# Designing a minibinder for a diguanylate cyclase

The target is a diguanylate cyclase from Sphingomonadaceae.

Target sequence: MKQHAYNDVLTGLSNRRFFVESLEERVARCRRYGDNCAVLFLDVDKLKTINDEHGHAAGDALLVRLAEMLKTYTRTTDVVARIGGDEFGLLLDHLNADQVVDKIHFLIEQFGLEKLVHEGKILPLAASIGYCFVGPQDTTEGLMSRADASMYRAKGKSE

Starting binder: MKEIVFTLNNKVFTLKLSPEKDENSKDYKDYASYYVEIQFSEEPTEEEKKELRKKFREFFKEIL

Modelled complex:
């Protein structure tokens, strides 16, 4: 299988195609075995503002740094993907709700402590993070749509 | 929406966080949505990072 078919060129993460296919497999495992999987989405807000103020290289550097942190702080069996220009998706297996919340808080802590310096300037981070669990009645399409809606609600509250 | 702003050696740190858990939603597994903003005026030293980590942990305990 060709690497470009499943990988994001900028970050080296899995791409949207791989993410959706992996999610289909988790939906099947949930239905067949009752396996637990959390679907987490992270959207980088105001990426255009960073690009406008610091150049497109700064926006790319921010995405690459976030990708590195997300990969560093997840397990090799988890899925970490860039599924859109400013959007990341994670599949986190075998975590309960408290553990998922703990993971999100830990990631936010690391985002704050591992600041990106690009050409001598600290880039700010604004992000929307939402999650849900795969259930036996879910479809891949439905989960992708619900995750989008969850992130929209988070964004709306920031306004 | 919760916010902390604090100063460490004339450096300003801002964290905005909007954690929400909908335990009553029948749509059905949205357990939290978060908006986060993080900004420093200058890069923290390793000693300042230790204090910041302590502040982060206190802040998360207060909103949980």
């Amino acid at each position: 299988m060709k690497q470009h078919a499943y990988n994001d060129v900028l970050t080296g993460l899995s791409n949207r195609r791989f993410f959706v296919e992996s999610l289909e497999e988790r939906v099947a495992r949930c239905r067949r075995y009752g396996d637990n999987c959390a679907v987490l989405f992270l959207d980088v807000d105001k990426l255009k503002t960073i690009n406008d103020e610091h150049g497109h290289a700064a926006g790319d550097a921010l995405l690459v740094r976030l990708a590195e942190m997300l990969k560093t702080y997840t397990r090799t069996t988890d899925v970490v993907a860039r599924i859109g220009g400013d959007e990341f998706g994670l599949l986190l297996d075998h975590l309960n709700a408290d553990q998922v919340v703990d993971k999100i808080h830990f990631l936010i802590e690391q985002f704050g402590l591992e600041k990106l310096v690009h050409e001598g300037k600290i880039l700010p981070l604004a992000a929307s993070i939402g999650y849900c669990f795969v259930g036996p009645q879910d479809t891949t399409e439905g989960l992708m749509s619900r995750a989008d809606a969850s992130m929209y609600r988070a964004k709306g509250k920031s306004e | 929406m919760k916010e902390i702003v604090f100063t460490l050696n004339n450096k300003v740190f801002t964290l905005k966080l909007s954690p929400e858990k909908d335990e009553n939603s029948k749509d059905y597994k949205d357990y939290a949505s978060y908006y986060v903003e993080i900004q420093f005026s200058e890069e923290p030293t390793e000693e300042e990072k230790k204090e910041l980590r302590k502040k982060f942990r206190e802040f998360f305990k207060e909103i949980l």

Every structure and binding effect here is a computer prediction, not a measurement.

## The third strand and the loop before it

Design 1 tests D30E, and the binder is predicted to perform like the starting design. In a binder loop, Asp30 forms a salt bridge with target Arg146. The longer Glu30 gives this up and only grazes target Tyr131 and Cys132, so the bridge seems dispensable. The starting design stays.

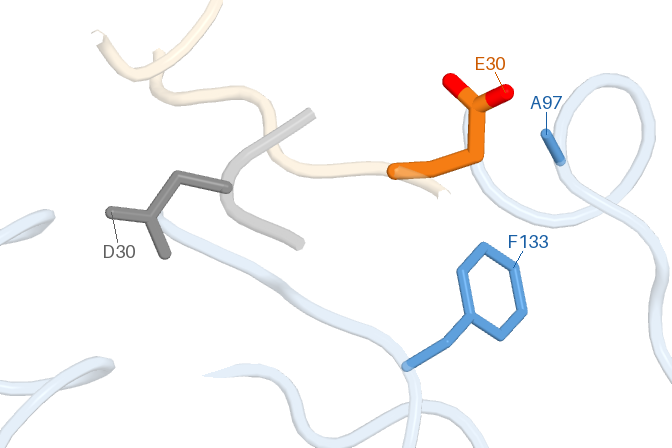
D30E near target Ala97 and Phe133, with the old binder overlaid on the new pose, the old side chain gray, the new one orange and target residues blue. Each close-up shows one of several predicted models, with close polar atoms joined by dashes; a bond that most other predictions lack is treated as absent in the text.

With T7S and S33D in place, design 2 is predicted to underperform the starting design, and is dropped. Binder Thr7, on the first strand, has no lasting target contact, while Ser33, on the third, brushes target Ile129, Gly130, Ser150 and Ala154. The variant cannot be placed reliably. A carboxylate may be costly among those uncharged neighbors, but neither mutation is tested alone.

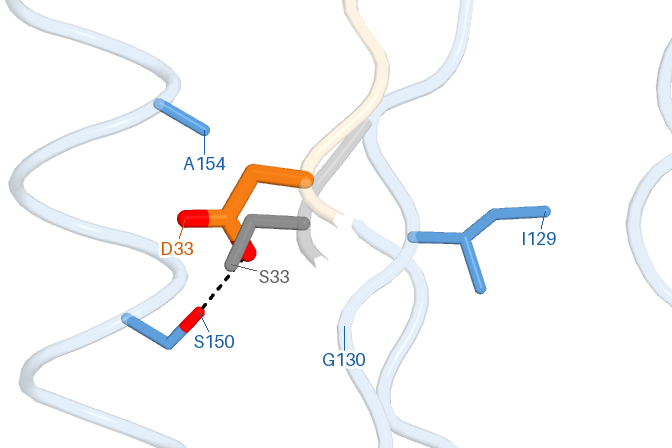
S33D with target Ile129, Gly130, Ser150 and Ala154.

In design 3, F40K makes predicted binding much stronger. On the binder's third strand, Phe40 rests against target Lys115. Lys40 instead hydrogen-bonds to the backbone of target Gly112 and Glu114 and touches Gly112 and Ile122. A target helix ends here, and its exposed carbonyls probably suit a positively charged donor. Binder Glu43 also gains a hydrogen bond to the target's Leu116 backbone and contact with Val117, while binder Tyr34 loses target His105. F40K is carried forward.

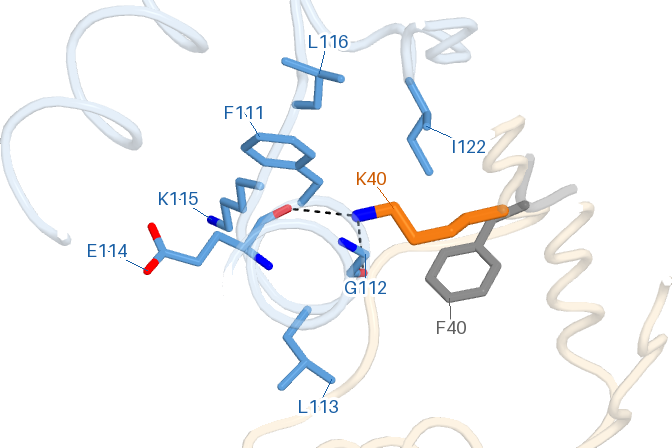
F40K with target Gly112, Glu114, Lys115 and Ile122.

## The helix and other contacts across the interface

Design 4, carrying K29Y and R53Y, is expected to associate far less readily than the best design so far. In the binder loop, Lys29 skims target Phe133, whereas Tyr29 lies against Cys132 and Arg146. On the binder helix, Tyr53 still touches target Glu109 but lacks arginine's salt bridge to it and its contact with Leu113. Binder Arg57 loses its bridge to Glu109 too. Leaving that acid unpaired may outweigh the gains, which include binder Tyr34 recovering target His105. Neither mutation is kept.

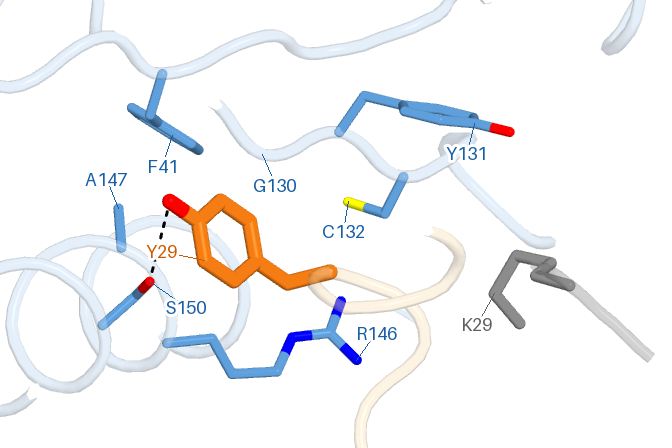
K29Y near target Cys132 and Arg146, with the old binder overlaid on the new pose.

Design 5 assesses E37Q and L52H; the modelled binder falls far short of the best design so far. Binder Glu37, on the third strand, pairs with target Lys46 and touches Ala126, while Leu52, on the binder helix, meets target Leu113. No dependable pose emerges for the variant. Either neutralizing the salt bridge or making a hydrophobic contact polar could be responsible, and both mutations are discarded.

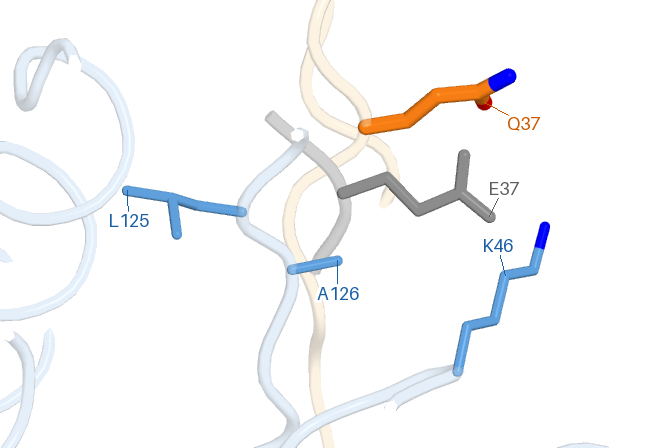
E37Q with target Lys46, Leu125 and Ala126.

With D30E and F56I in place, design 6 is predicted to outbind the best design so far. Binder residue 30 grazes target Tyr131, Cys132 and Phe133 both before and after. On the binder helix, Phe56 covers target Glu109, Gly112 and Leu113, while Ile56 keeps only Glu109. Binder Phe13 now reaches target Gly112 and binder Tyr35 reaches Ala127, though binder Val36 leaves Ile108. The smaller side chain may let its neighbors settle closer. D30E made little difference earlier, which points toward F56I without isolating it. Both are carried forward.

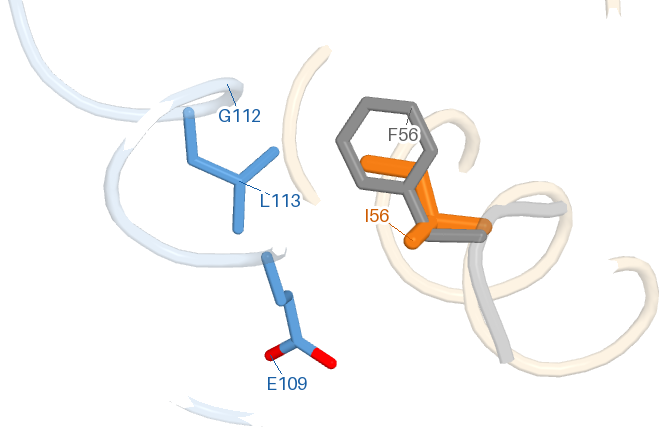
F56I with target Glu109, Gly112 and Leu113.

In design 7, M1L and K49F make computed binding much weaker. The binder's terminal Met1 touches target Ser158, and its helix residue Lys49 lies against target Leu113, hydrogen-bonding to that backbone. A phenylalanine side chain cannot donate this bond, but with the variant's placement uncertain, the cause stays open. Both mutations are dropped.

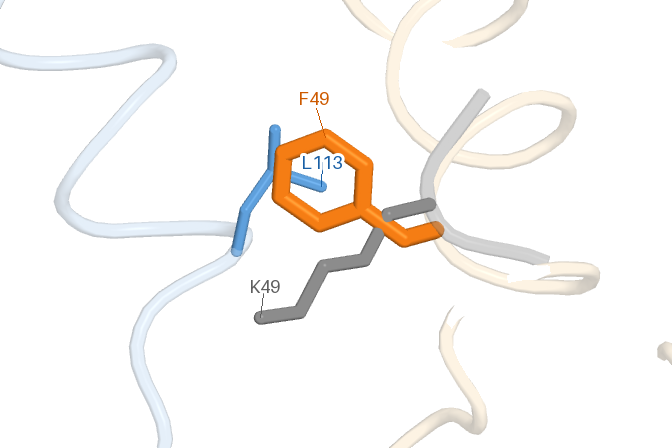
K49F beside target Leu113.

Design 8, with E43R and R57K, is expected to associate far less readily than the best design so far, and is set aside. Binder loop residue Glu43 contacts target Lys115, Val117 and Ile122 and hydrogen-bonds to the Leu116 backbone, while binder Arg57 pairs with target Glu109. The variant has no trustworthy pose. Reversing a charge beside Lys115 looks the harsher change, although the two effects cannot be separated.

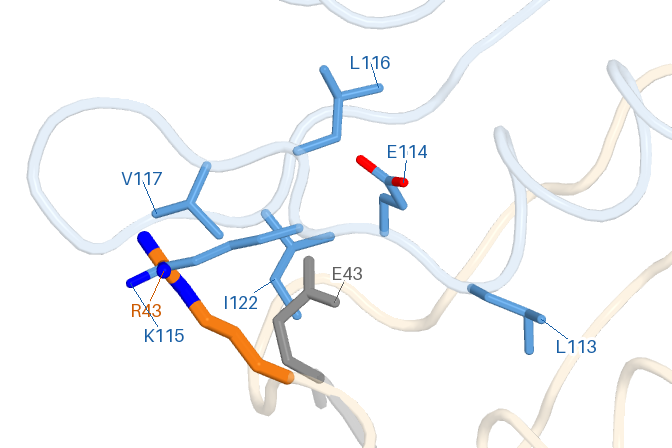
E43R near target Lys115, Leu116, Val117 and Ile122, with the variant overlaid on the earlier design's pose.

## The second and third strands

Design 9 tests P19V and Y31E; the binder is predicted to outperform the best design so far. Binder position 19, on the second strand, makes no persistent target contact with either residue. On the third strand, Tyr31 lies against target Tyr131, Cys132, Arg146 and Ser150. Glu31 touches Tyr131 and Phe133 and adds a backbone-to-backbone hydrogen bond with Tyr131. Binder Glu30 now hydrogen-bonds to target Ser150 and forms a salt bridge with Arg153. Removing the ring plausibly extends the strand pairing and makes room for Glu30, though Val19 could also help by favoring strand geometry. Both mutations are kept.

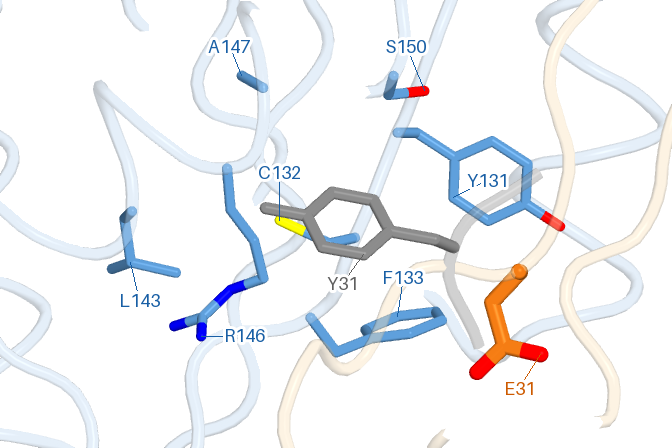
Y31E with target Tyr131, Phe133, Arg146 and Ser150.

With F13K and K49R in place, design 10 is computed to underperform the best design so far. On the binder's second strand, Lys13 loses phenylalanine's contact with target Gly112. Binder Arg49 keeps target Leu113 and adds a hydrogen bond to its backbone. Elsewhere, binder Asp27 gains a salt bridge with target Arg153, but binder Tyr35 leaves target Ala126 and Ala127. The lost packing may count for more than the new polar contacts. Neither mutation is retained.

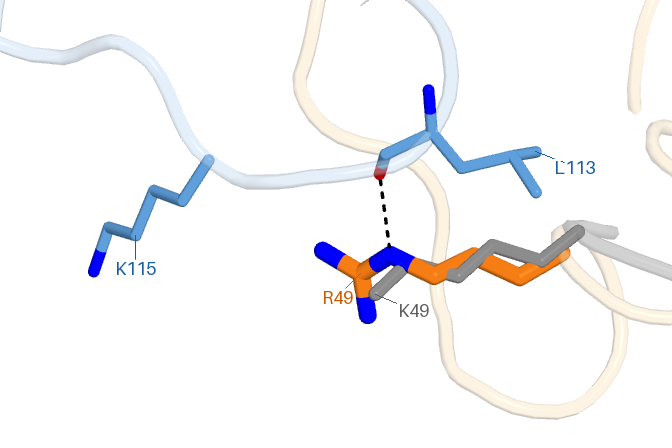
K49R with target Leu113 and Lys115.

In design 11, K40Y makes predicted binding much weaker. Binder Tyr40 still hydrogen-bonds to the target's Glu114 backbone and touches Ile122, but lysine's bond to Gly112 is gone. Binder Glu43 trades its bond to target Leu116 for a salt bridge with Lys115, and binder Lys16 comes close to the like-charged target Lys46. A neutral hydroxyl on a rigid ring apparently cannot replace an ammonium group serving both carbonyls. Lys40 stays.

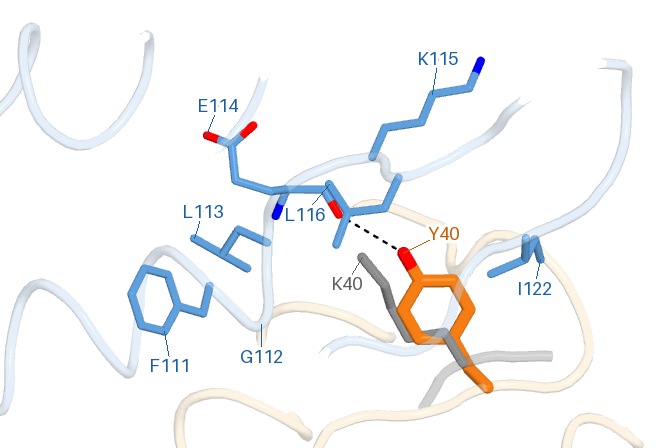
K40Y with target Gly112, Glu114 and Ile122.

Design 12, carrying E20F and I38E, is expected to associate far less readily than the best design so far. Binder Glu20, on the second strand, pairs with target Arg153 and touches Lys157. Binder Ile38 sits against target Phe111 and Gly112, its backbone bonded to Leu125. The variant cannot be positioned with confidence. It removes an acid from a basic patch and puts one in a nonpolar site, and either could hurt. Both mutations are discarded.

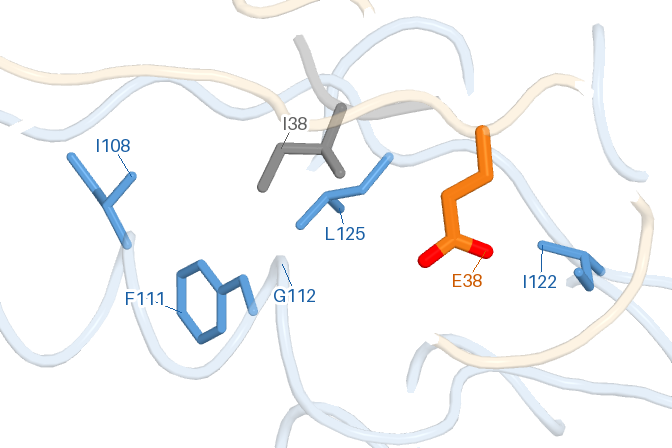
I38E near target Phe111, Gly112 and Leu125, with the variant overlaid on the earlier design's pose.

## The helix end and the interface edges

Design 13 assesses E43P and F60M; the modelled binder performs like the best design so far, which stays in place. In the binder loop, Pro43 keeps target Lys115, Val117 and Ile122 but loses the hydrogen bond to Leu116. On the binder helix, Met60 covers target His105 and Ile108 as phenylalanine does. Binder Leu17 and Tyr34 also gain contact with Ile108, so the lost bond may be either minor or compensated.

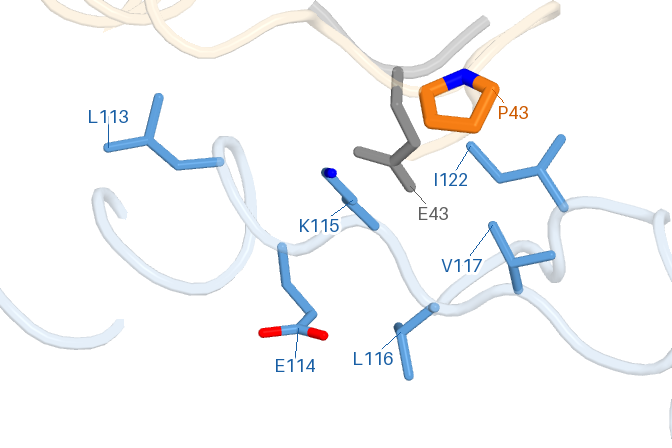
E43P with target Lys115, Leu116, Val117 and Ile122.

With D22Q and R57M in place, design 14 is predicted to match the best design so far, and is not adopted. On the binder's second strand, Gln22 loses aspartate's salt bridge with target Arg153. Binder Met57 only brushes target Glu109, where arginine forms a bridge. These pairings may be redundant, since binder Glu20 and Glu30 also serve Arg153, and binder Arg53 serves Glu109.

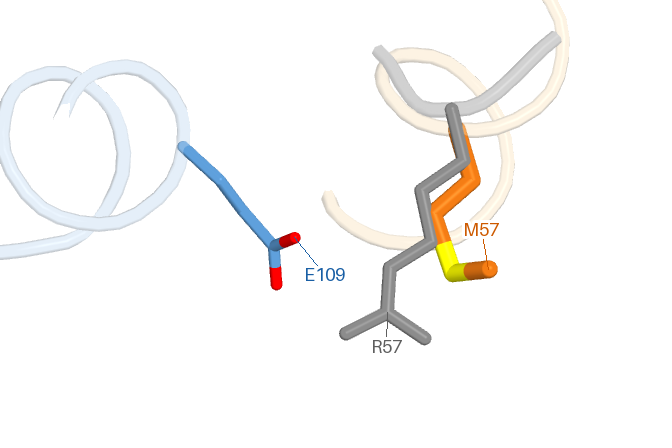
R57M beside target Glu109.

In design 15, Y35M and F60S leave computed binding about the same. On the binder's third strand, Tyr35 spans target Asp45, Ala126, Ala127 and Ser158, whereas Met35 meets Ala154, Lys155 and Ser158. Binder Ser60 gives up target His105 and Ile108. New contacts, including binder Leu17 with target Ile108 and binder Ile56 with target Gly112, may offset the loss. Neither mutation is carried forward.

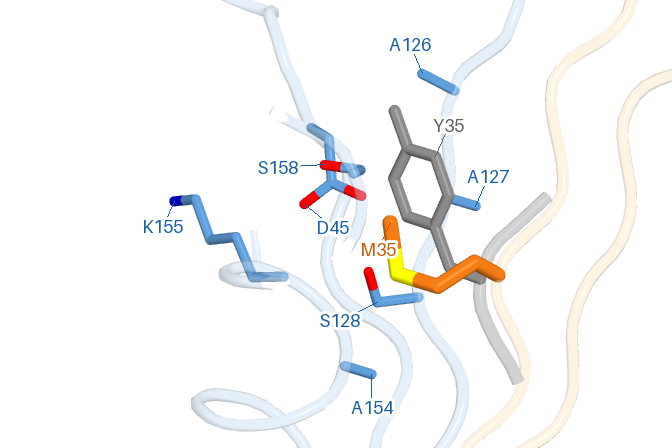
Y35M with target Asp45, Ala126, Ala154, Lys155 and Ser158.

Design 16, the K40S variant, is expected to associate far less readily than the best design so far. Binder Ser40 only grazes target Lys115 and Ile122, and both backbone hydrogen bonds, to Gly112 and Glu114, disappear. Binder Phe13 and Glu30 also lose target Gly112 and Ser150, respectively. Serine is uncharged and probably too short to reach the carbonyls, and the mutation is dropped.

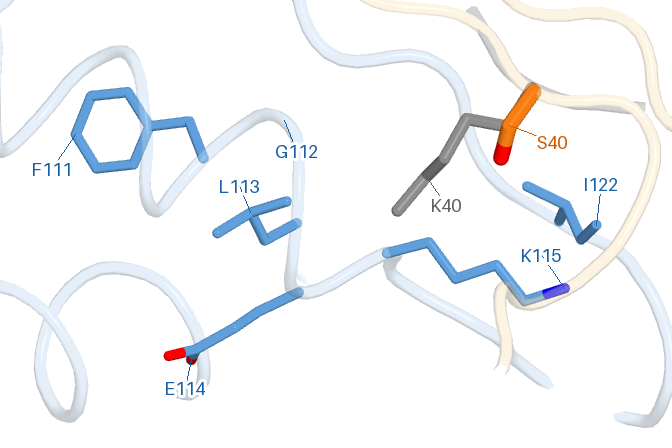
K40S with target Gly112, Glu114, Lys115 and Ile122.

## The interface as a whole

The best design overall is design 9, which carries P19V, D30E, Y31E, F40K and F56I and is predicted to bind far better than the start, with a confidently modelled interface.

Final binder: MKEIVFTLNNKVFTLKLSVEKDENSKDYKEEASYYVEIQKSEEPTEEEKKELRKKIREFFKEIL

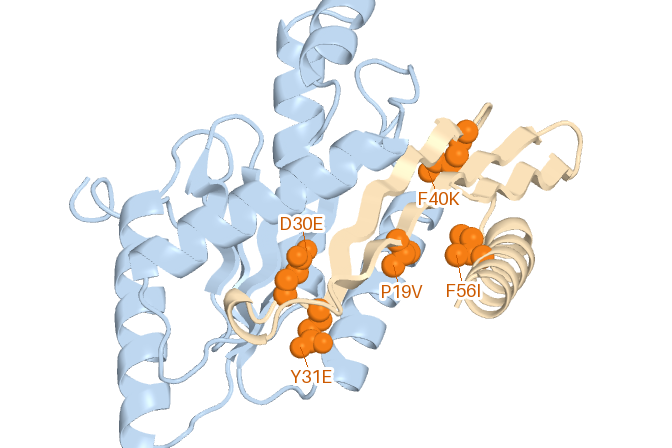
The final complex, with the target pale blue, the binder pale orange and the side chains changed from the start as orange spheres.

The predictions favor a binder whose third strand pairs with the target's, through backbone bonds from binder positions 31, 32, 34, 36 and 38 to target Tyr131, Ile129, Ala127 and Leu125. The clearest side-chain preference is lysine at binder position 40, a long, positive donor for the backbone of target Gly112 and Glu114. Phenylalanine, tyrosine and serine all fare far worse there.

The other preferences rest on paired mutations and are less certain. The models favor acids at binder positions 20 and 30 facing target Arg153, an acid at 37 facing target Lys46, and arginine at 53 facing target Glu109. They also favor nonpolar side chains at binder positions 13, 38, 52 and 56 along the target helix from Glu109 to Leu113, and binder Glu31 together with Val19. Binder positions 22, 35, 43, 57 and 60 accept some substitutions with little predicted change.

Besides replacing binder Lys40, the predictions caution against acids at binder positions 33 and 38, positive charges at 13 and 43, phenylalanine at 49, and leaving target Glu109 without a salt bridge.